Q: What surface does this minibinder cover on its target, an antitoxin from Cyanophyceae?

A: It covers helices and connecting loops in the latter half of the target sequence, where hydrophobic side chains lie among glycines and charged residues. All structures and binding effects here are computed rather than measured, and may be mistaken.

Q: Here is the target: MKIVTVTEAKEQVDELVNDTNDNHQPILLSGTKNNAILIAEEDWKSIQETLYLYSIPGMVDSIIEGGNTSIEDCLDETGIRAILNG

And the 69-residue starting binder, our first reference: MSKEEAAEAYEFIADVADELAEENPPMSSWLRRMARMLREDAESLREKGKPEKPALFGAAQNVVKFLSQ

This is the structural model for those sequences.
Amino acid sequence: MKIVTVTEAKEQVDELVNDTNDNHQPILLSGTKNNAILIAEEDWKSIQETLYLYSIPGMVDSIIEGGNTSIEDCLDETGIRAILNG
Amino acid sequence: MSKEEAAEAYEFIADVADELAEENPPMSSWLRRMARMLREDAESLREKGKPEKPALFGAAQNVVKFLSQ
Repeated sequence: MKIVTVTEAKEQVDELVNDTNDNHQPILLSGTKNNAILIAEEDWKSIQETLYLYSIPGMVDSIIEGGNTSIEDCLDETGIRAILNG
Repeated sequence: MSKEEAAEAYEFIADVADELAEENPPMSSWLRRMARMLREDAESLREKGKPEKPALFGAAQNVVKFLSQ
């Protein structure tokens, strides 16, 4: 993980924002008292969506089960409509 | 199932995923990405006879089913 002091970050914040967006790697902002993480907004949203998926009982298990189902065993369009309407 | 019927099923699930994205803000970006991947695989089915991501349809079908309950 890239580490940058707060003093250095003040001088190059635009570059650091671009860096974390380009490579999807968080940047540790090292301060004299406290540290913080600079992360791309897209990556933060992805983390929040992942946490949300795990918060729904049965959701992740259903995704995994579906991924192990061959396309030939999946429902066709008519069967899908029946499930959605029922 | 013919490859055209399969491609149409992929596109149908993609359309439903886009509708669900509007109804489920916390995962709207995820659902729209899933819809995009489904449409790419519908095209791959028509052009190459197989999807690029064989596990995608079953997973997507279950997500749509789960969110529509």

Give a verdict on swapping binder tryptophan 30 to valine and glutamine 61 to tyrosine: tighter, looser or the same?

A: About the same, by prediction, so the reference stays. Val30 gives up tryptophan's packing against target Leu53 and Ile63 and makes a backbone hydrogen bond to Glu49. Tyr61 trades a hydrogen bond to the target's Leu75 backbone for one to Glu77, and lies against Cys74 and Ile80. Gains and losses may cancel.

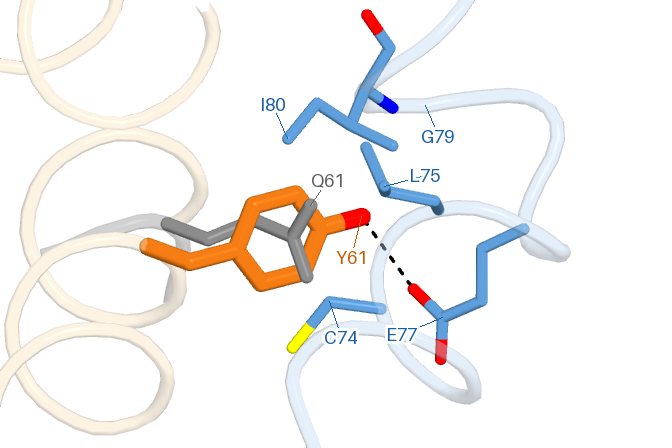
Glutamine 61 to tyrosine, with the old side chain gray, the new one orange, and target residues including Cys74, Leu75, Glu77 and Ile80 blue. Each close-up shows one of several predicted models, with close polar atoms joined by dashes; the text goes by what most predictions agree on, which may be fewer bonds.

Q: Can I order alanine 55 to threonine without worrying about losing binding?

A: No, binding is predicted to drop. Ala55, in the binder's third helix, rests against target Gly67. The threonine design has no reliable placement, but a branched side chain may be too bulky for so close an approach.

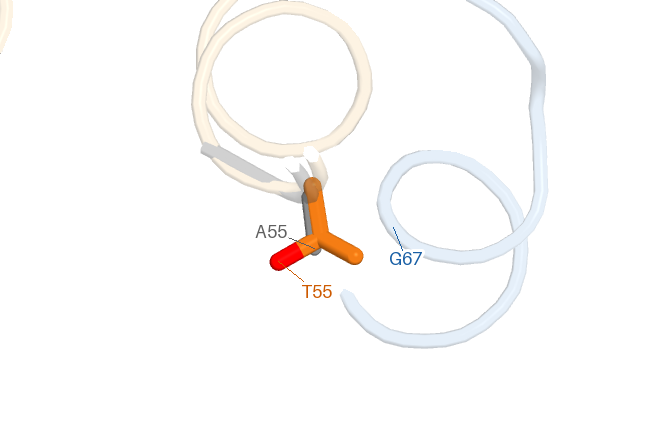
Alanine 55 to threonine, beside target Gly67.

Q: How does lysine 65 to arginine affect recognition of the target?

A: Predicted recognition is essentially unchanged, so lysine stays. This third-helix position exchanges packing against target Ile83 for a salt bridge to Glu77, while binder Phe12 loses touch with target Glu77 and Arg81. A new charge pair need not bring a net gain.

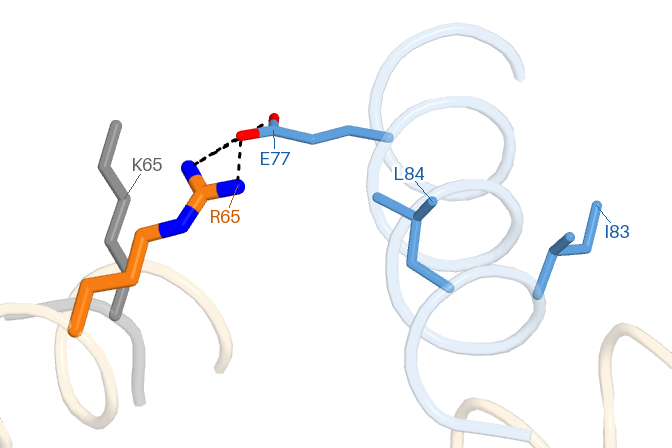
Lysine 65 to arginine, with target Glu77, Ile83 and Leu84.

Q: Is binding preserved, improved or reduced following methionine 27 to isoleucine?

A: Improved, in the prediction, and this design becomes the reference. The loop residue keeps its contacts with target Tyr52 and Leu53 and adds Glu49. Isoleucine is hydrophobic like methionine but less flexible, which may seat it more firmly. Elsewhere, binder Glu8 no longer sits near the like charge of target Glu77.

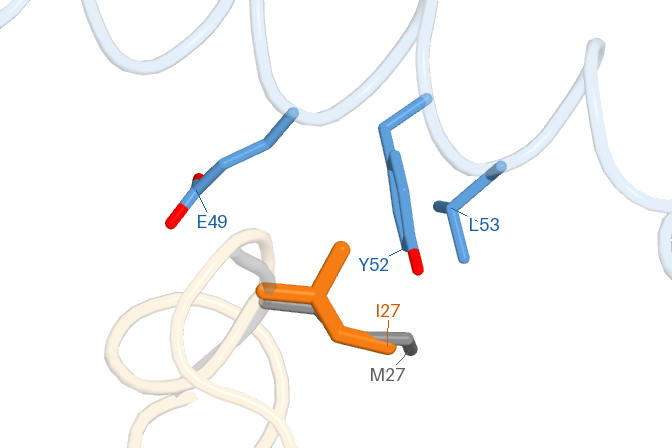
Methionine 27 to isoleucine, with target Glu49, Tyr52 and Leu53.

Q: Summarise the binding consequence of lysine 53 to tyrosine.

A: Binding is expected to be about the same, and the swap is not kept. Neither side chain at this binder loop position makes a lasting contact with the target, which probably explains the indifference.

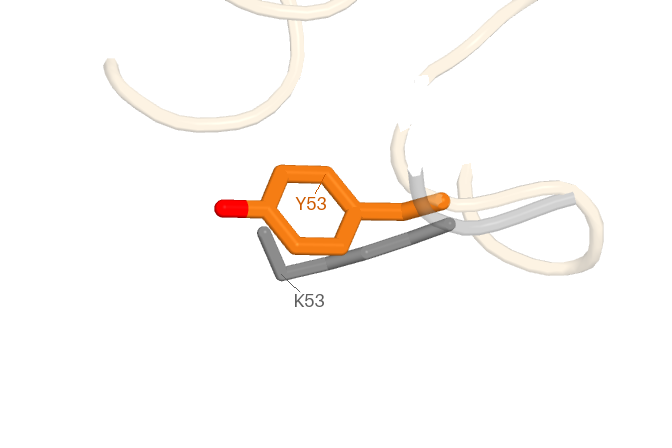
Lysine 53 to tyrosine, with no target residue near enough to draw.

Q: Tighter, looser or the same for glycine 58 to threonine?

A: Far looser, as modelled. Gly58, in the third helix, just grazes target Gly66, Gly67 and Cys74, and with threonine no dependable bound arrangement emerges. Glycine's lack of a side chain probably lets the two backbones come close, so even a light contact can mark an important position.

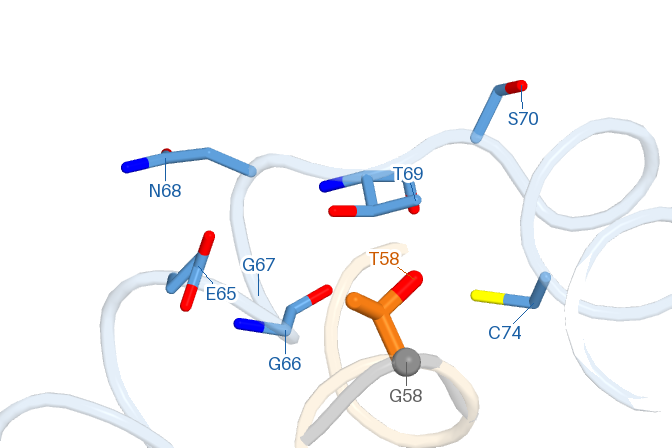
Glycine 58 to threonine, overlaid on the earlier design's pose, with target residues including Gly66, Gly67 and Cys74.

Q: Can I safely order methionine 1 to glutamine together with isoleucine 27 to leucine?

A: No, expect weaker binding. Gln1 loses methionine's contact with target Leu75, while Leu27 touches the same residues as isoleucine. Binder Trp30 also loses target Ile63, although binder Glu5 gains a salt bridge to target Arg81. Either swap could be responsible.

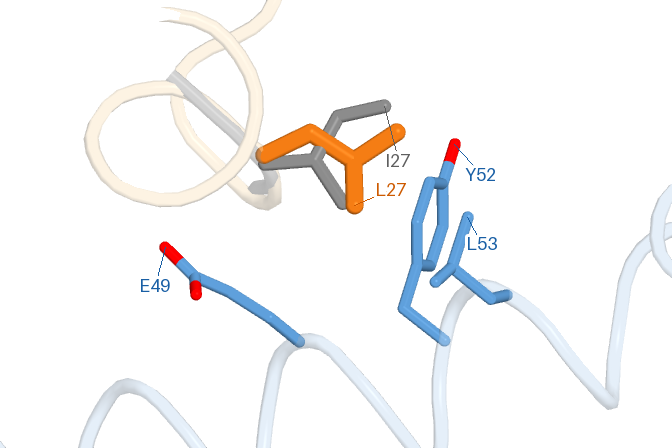
Isoleucine 27 to leucine, with target Glu49, Tyr52 and Leu53.

Q: Help me understand what valine 63 to leucine does to recognition.

A: Recognition is predicted to suffer. Binder Val63, in the third helix, meets target Ile63, and leucine reaches target Met59 as well. However, binder Trp30 loses its own contact with target Ile63, suggesting that the longer side chain crowds a neighbour.

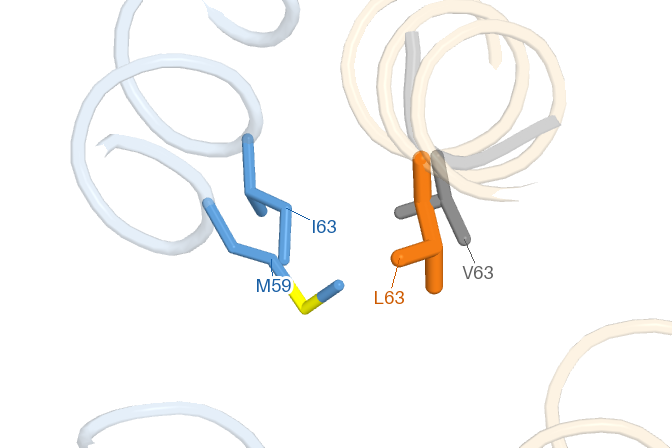
Valine 63 to leucine, with target Met59 and Ile63.

Q: Does isoleucine 27 to lysine preserve, improve or reduce binding?

A: It greatly reduces predicted binding. Ile27 nestles against target Glu49, Tyr52 and Leu53, whereas the lysine design cannot be placed with confidence. Despite the nearby glutamate, this patch seems to want a hydrophobic partner, perhaps because burying a charge is costly.

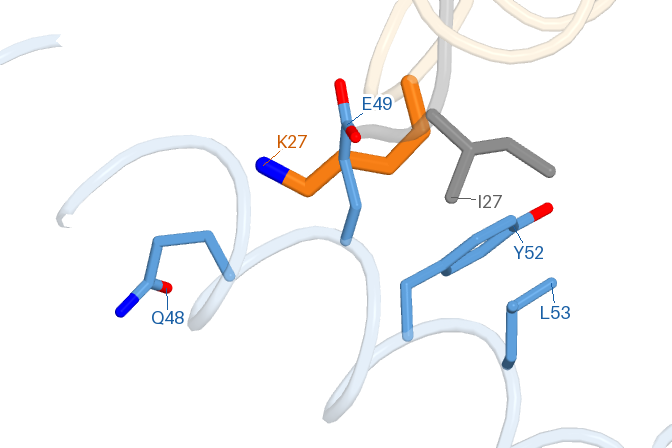
Isoleucine 27 to lysine, with target Gln48, Glu49, Tyr52 and Leu53.

Q: Sum up glutamine 61 to glutamate.

A: Reduced binding is the prediction. In the reference, Gln61 in the third helix touches target Cys74 and hydrogen-bonds to its backbone. Glutamate holds no stable contact. It has a similar shape but cannot donate a hydrogen bond, and its charge may be unwelcome near target Asp76 and Glu77.

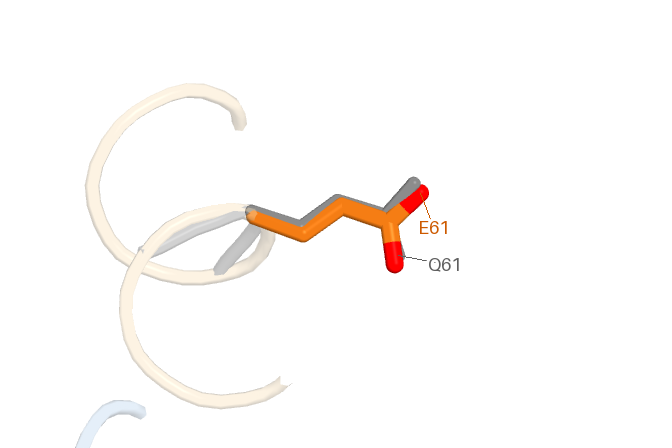
Glutamine 61 to glutamate, with the old binder overlaid on the new pose and no target residue near enough to draw.

Q: What is the verdict on isoleucine 13 to valine plus phenylalanine 66 to isoleucine?

A: Much tighter, by prediction, making this the new reference. Val13, in the first helix, settles against target Ile80, which isoleucine only brushes. Ile66, in the third, keeps target Met59 but drops Ile56 and Gly58. Binder Met1 and Ala9 both gain contact with target Asp76. Smaller side chains may let the binder seat better, but the contacts do not explain the size of the gain, and neither swap can take sole credit.

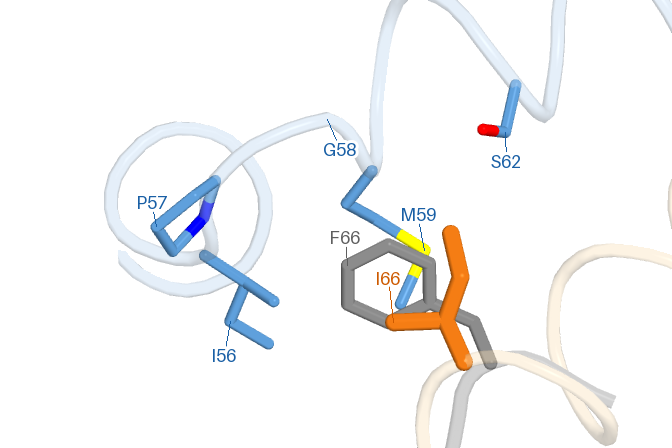
Phenylalanine 66 to isoleucine, with target residues including Ile56, Gly58 and Met59.

Q: Could I order alanine 9 to histidine and keep the binding?

A: No, computed binding falls. Ala9, in the first helix, sits against target Asp76, while histidine meets Leu75 instead. Binder Met1 loses target Asp76 too, so the larger ring may be nudging this end of the interface out of place.

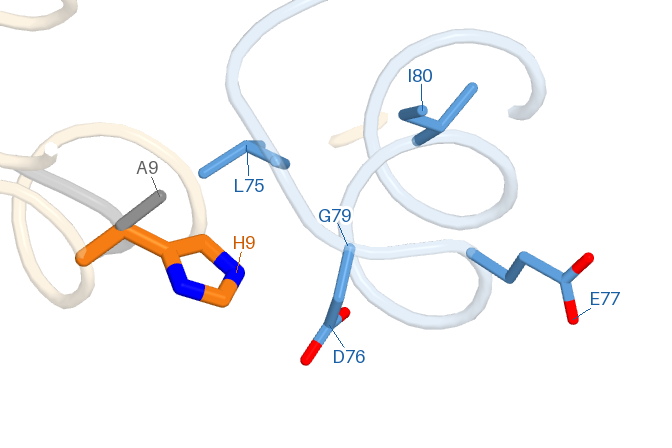
Alanine 9 to histidine, with target residues including Leu75, Asp76 and Glu77.

Q: What happens to recognition with alanine 9 to asparagine and tryptophan 30 to arginine?

A: It suffers badly in the prediction. Asn9 adds a hydrogen bond to the target's Glu77 backbone. Arg30, in the second helix, hydrogen-bonds to target Ser46 and Thr50 and pairs with Glu49, but loses Ile63. Binder Arg33 meanwhile loses its own salt bridge to target Glu49. The new polar bonds may not repay those losses, though the swaps' effects cannot be separated.

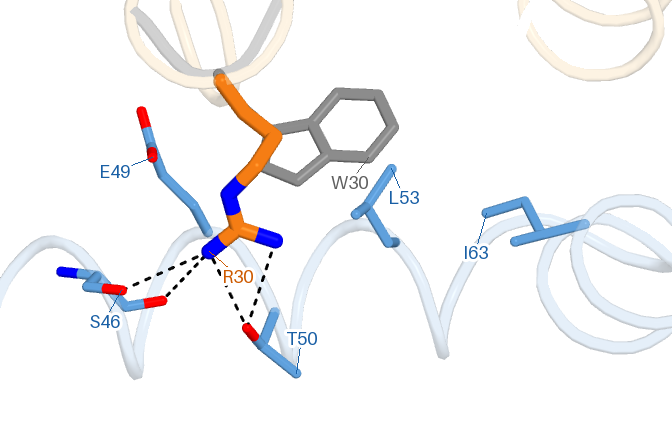
Tryptophan 30 to arginine, with target Ser46, Glu49, Thr50, Leu53 and Ile63.

Q: Is binding preserved, improved or reduced after alanine 9 to arginine with proline 26 to tyrosine?

A: Sharply reduced, as computed. Arg9 still touches target Asp76, and Tyr26, in a loop, still touches target Tyr52, so those contacts explain little. Binder Phe12 does lose target Leu84. Bulk at position 9 or the loss of proline's rigidity could each contribute.

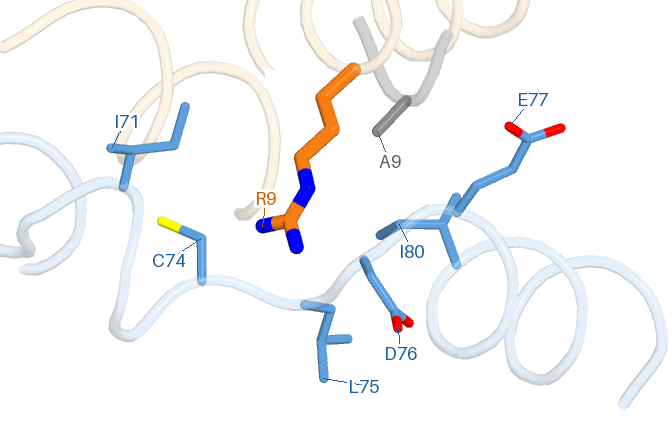
Alanine 9 to arginine, with target residues including Leu75, Asp76 and Glu77.

Q: Summarise the effect of glutamate 8 to leucine.

A: Essentially unaltered binding is predicted, so glutamate stays. Glu8, in the first helix, lies near the like charge of target Glu77, which leucine only skims. The repulsion may cost little, perhaps because water screens it.

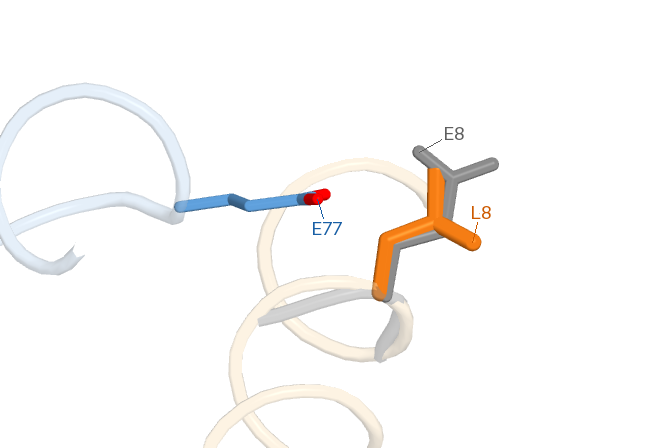
Glutamate 8 to leucine, beside target Glu77.

Q: Your verdict on lysine 65 to isoleucine?

A: Tighter, as modelled, and this design becomes the reference. Both side chains lean on target Ile83, and binder Val13 actually loses its contact with target Ile80. No new contact explains the gain, but an uncharged, hydrophobic side chain plausibly suits Ile83 better than lysine or arginine does.

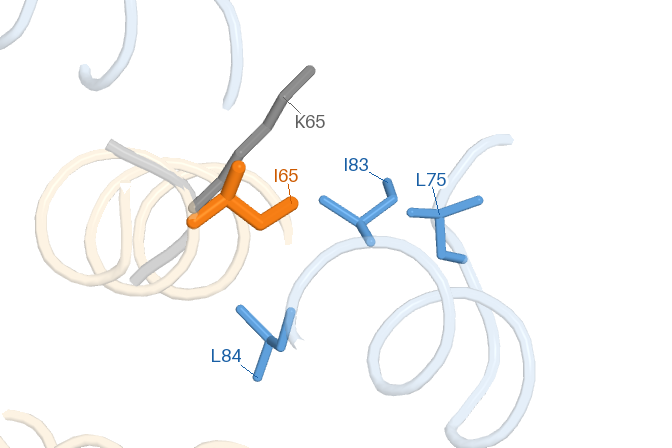
Lysine 65 to isoleucine, with target Leu75, Ile83 and Leu84.

Q: Can I order alanine 59 to asparagine without losing binding?

A: No, a large drop is expected. Ala59, in the third helix, tucks its methyl group against target Ile63. The asparagine design has no trustworthy pose, and a larger, polar group probably fits poorly against that hydrophobic side chain.

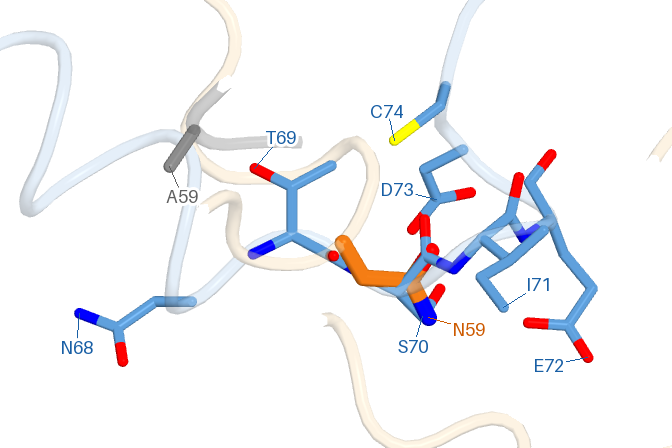
Alanine 59 to asparagine, overlaid on the earlier design's pose, with target residues Asn68 through Cys74.

Q: How well does the binder recognise the target with alanine 59 to glutamate?

A: Far less well, by prediction. Again the binder cannot be placed reliably. Glutamate would bring both bulk and charge to the spot where alanine meets target Ile63, and either could be the trouble.

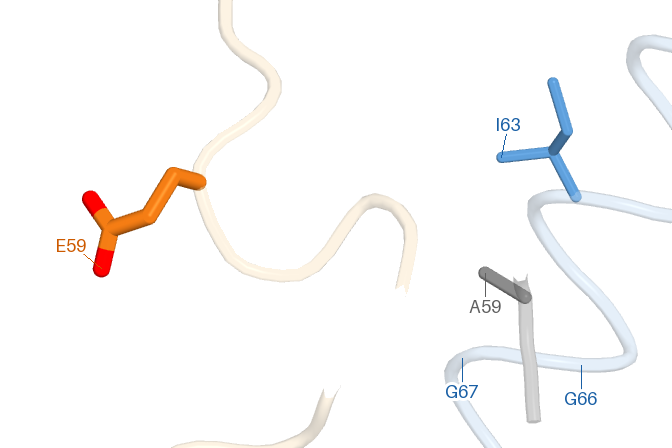
Alanine 59 to glutamate, overlaid on the earlier design's pose, with target Ile63, Gly66 and Gly67.

Q: And alanine 59 to histidine: preserved, improved or reduced?

A: Predicted binding is greatly reduced. Histidine keeps alanine's contact with target Ile63, adds Gly67 and hydrogen-bonds to both backbones, so the contacts alone do not explain the drop. Since asparagine, glutamate and histidine all fare badly, this position probably needs something small and nonpolar.

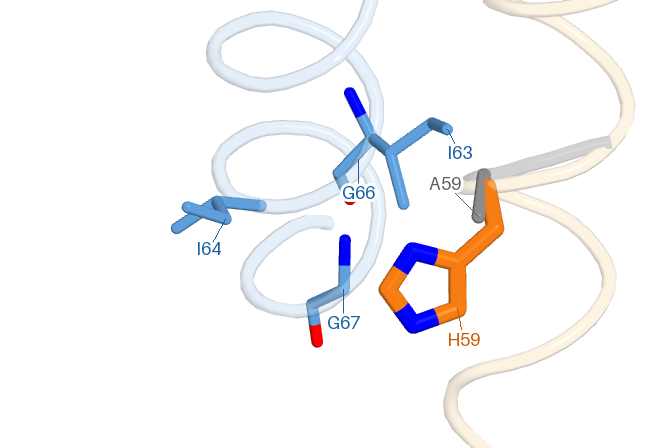
Alanine 59 to histidine, with target Ile63, Ile64, Gly66 and Gly67.

Q: Which design ranks best overall?

A: The one combining methionine 27 to isoleucine, isoleucine 13 to valine, phenylalanine 66 to isoleucine and lysine 65 to isoleucine. It is predicted to bind far better than the start, with a confidently modelled interface.

Its sequence is: MSKEEAAEAYEFVADVADELAEENPPISSWLRRMARMLREDAESLREKGKPEKPALFGAAQNVVIILSQ

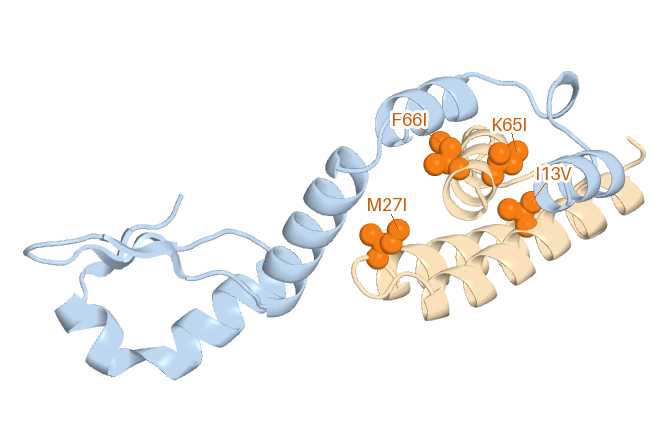
The whole final complex, with the target pale blue, the binder pale orange and side chains that differ from the start as orange spheres.

Q: So what does this target want from a binder?

A: The predictions favor a close, largely hydrophobic fit. Binder Pro26, Ile27 and Trp30 cover the target's Tyr52 and Leu53 patch, with isoleucine the best residue tried at 27, while binder Arg33 pairs with target Glu49. In the first helix, Phe12 and Val16 cover the region around target Ile80 and Leu84.

Along the third helix, they favor very small residues at 55, 58 and 59, facing the target from Ile63 to Gly67. Aliphatic side chains follow: binder Val63 against target Met59 and Ile63, binder Ile65 against target Ile83, and binder Ile66, tried only alongside Val13, against target Met59. Position 61 seems to suit a neutral hydrogen-bond donor.

They argue against enlarging binder positions 9, 55, 58, 59 or 63, and against lysine at 27 or glutamate at 61. Added hydrogen bonds and salt bridges are no assurance of better predicted binding on this surface, where fit appears to matter more.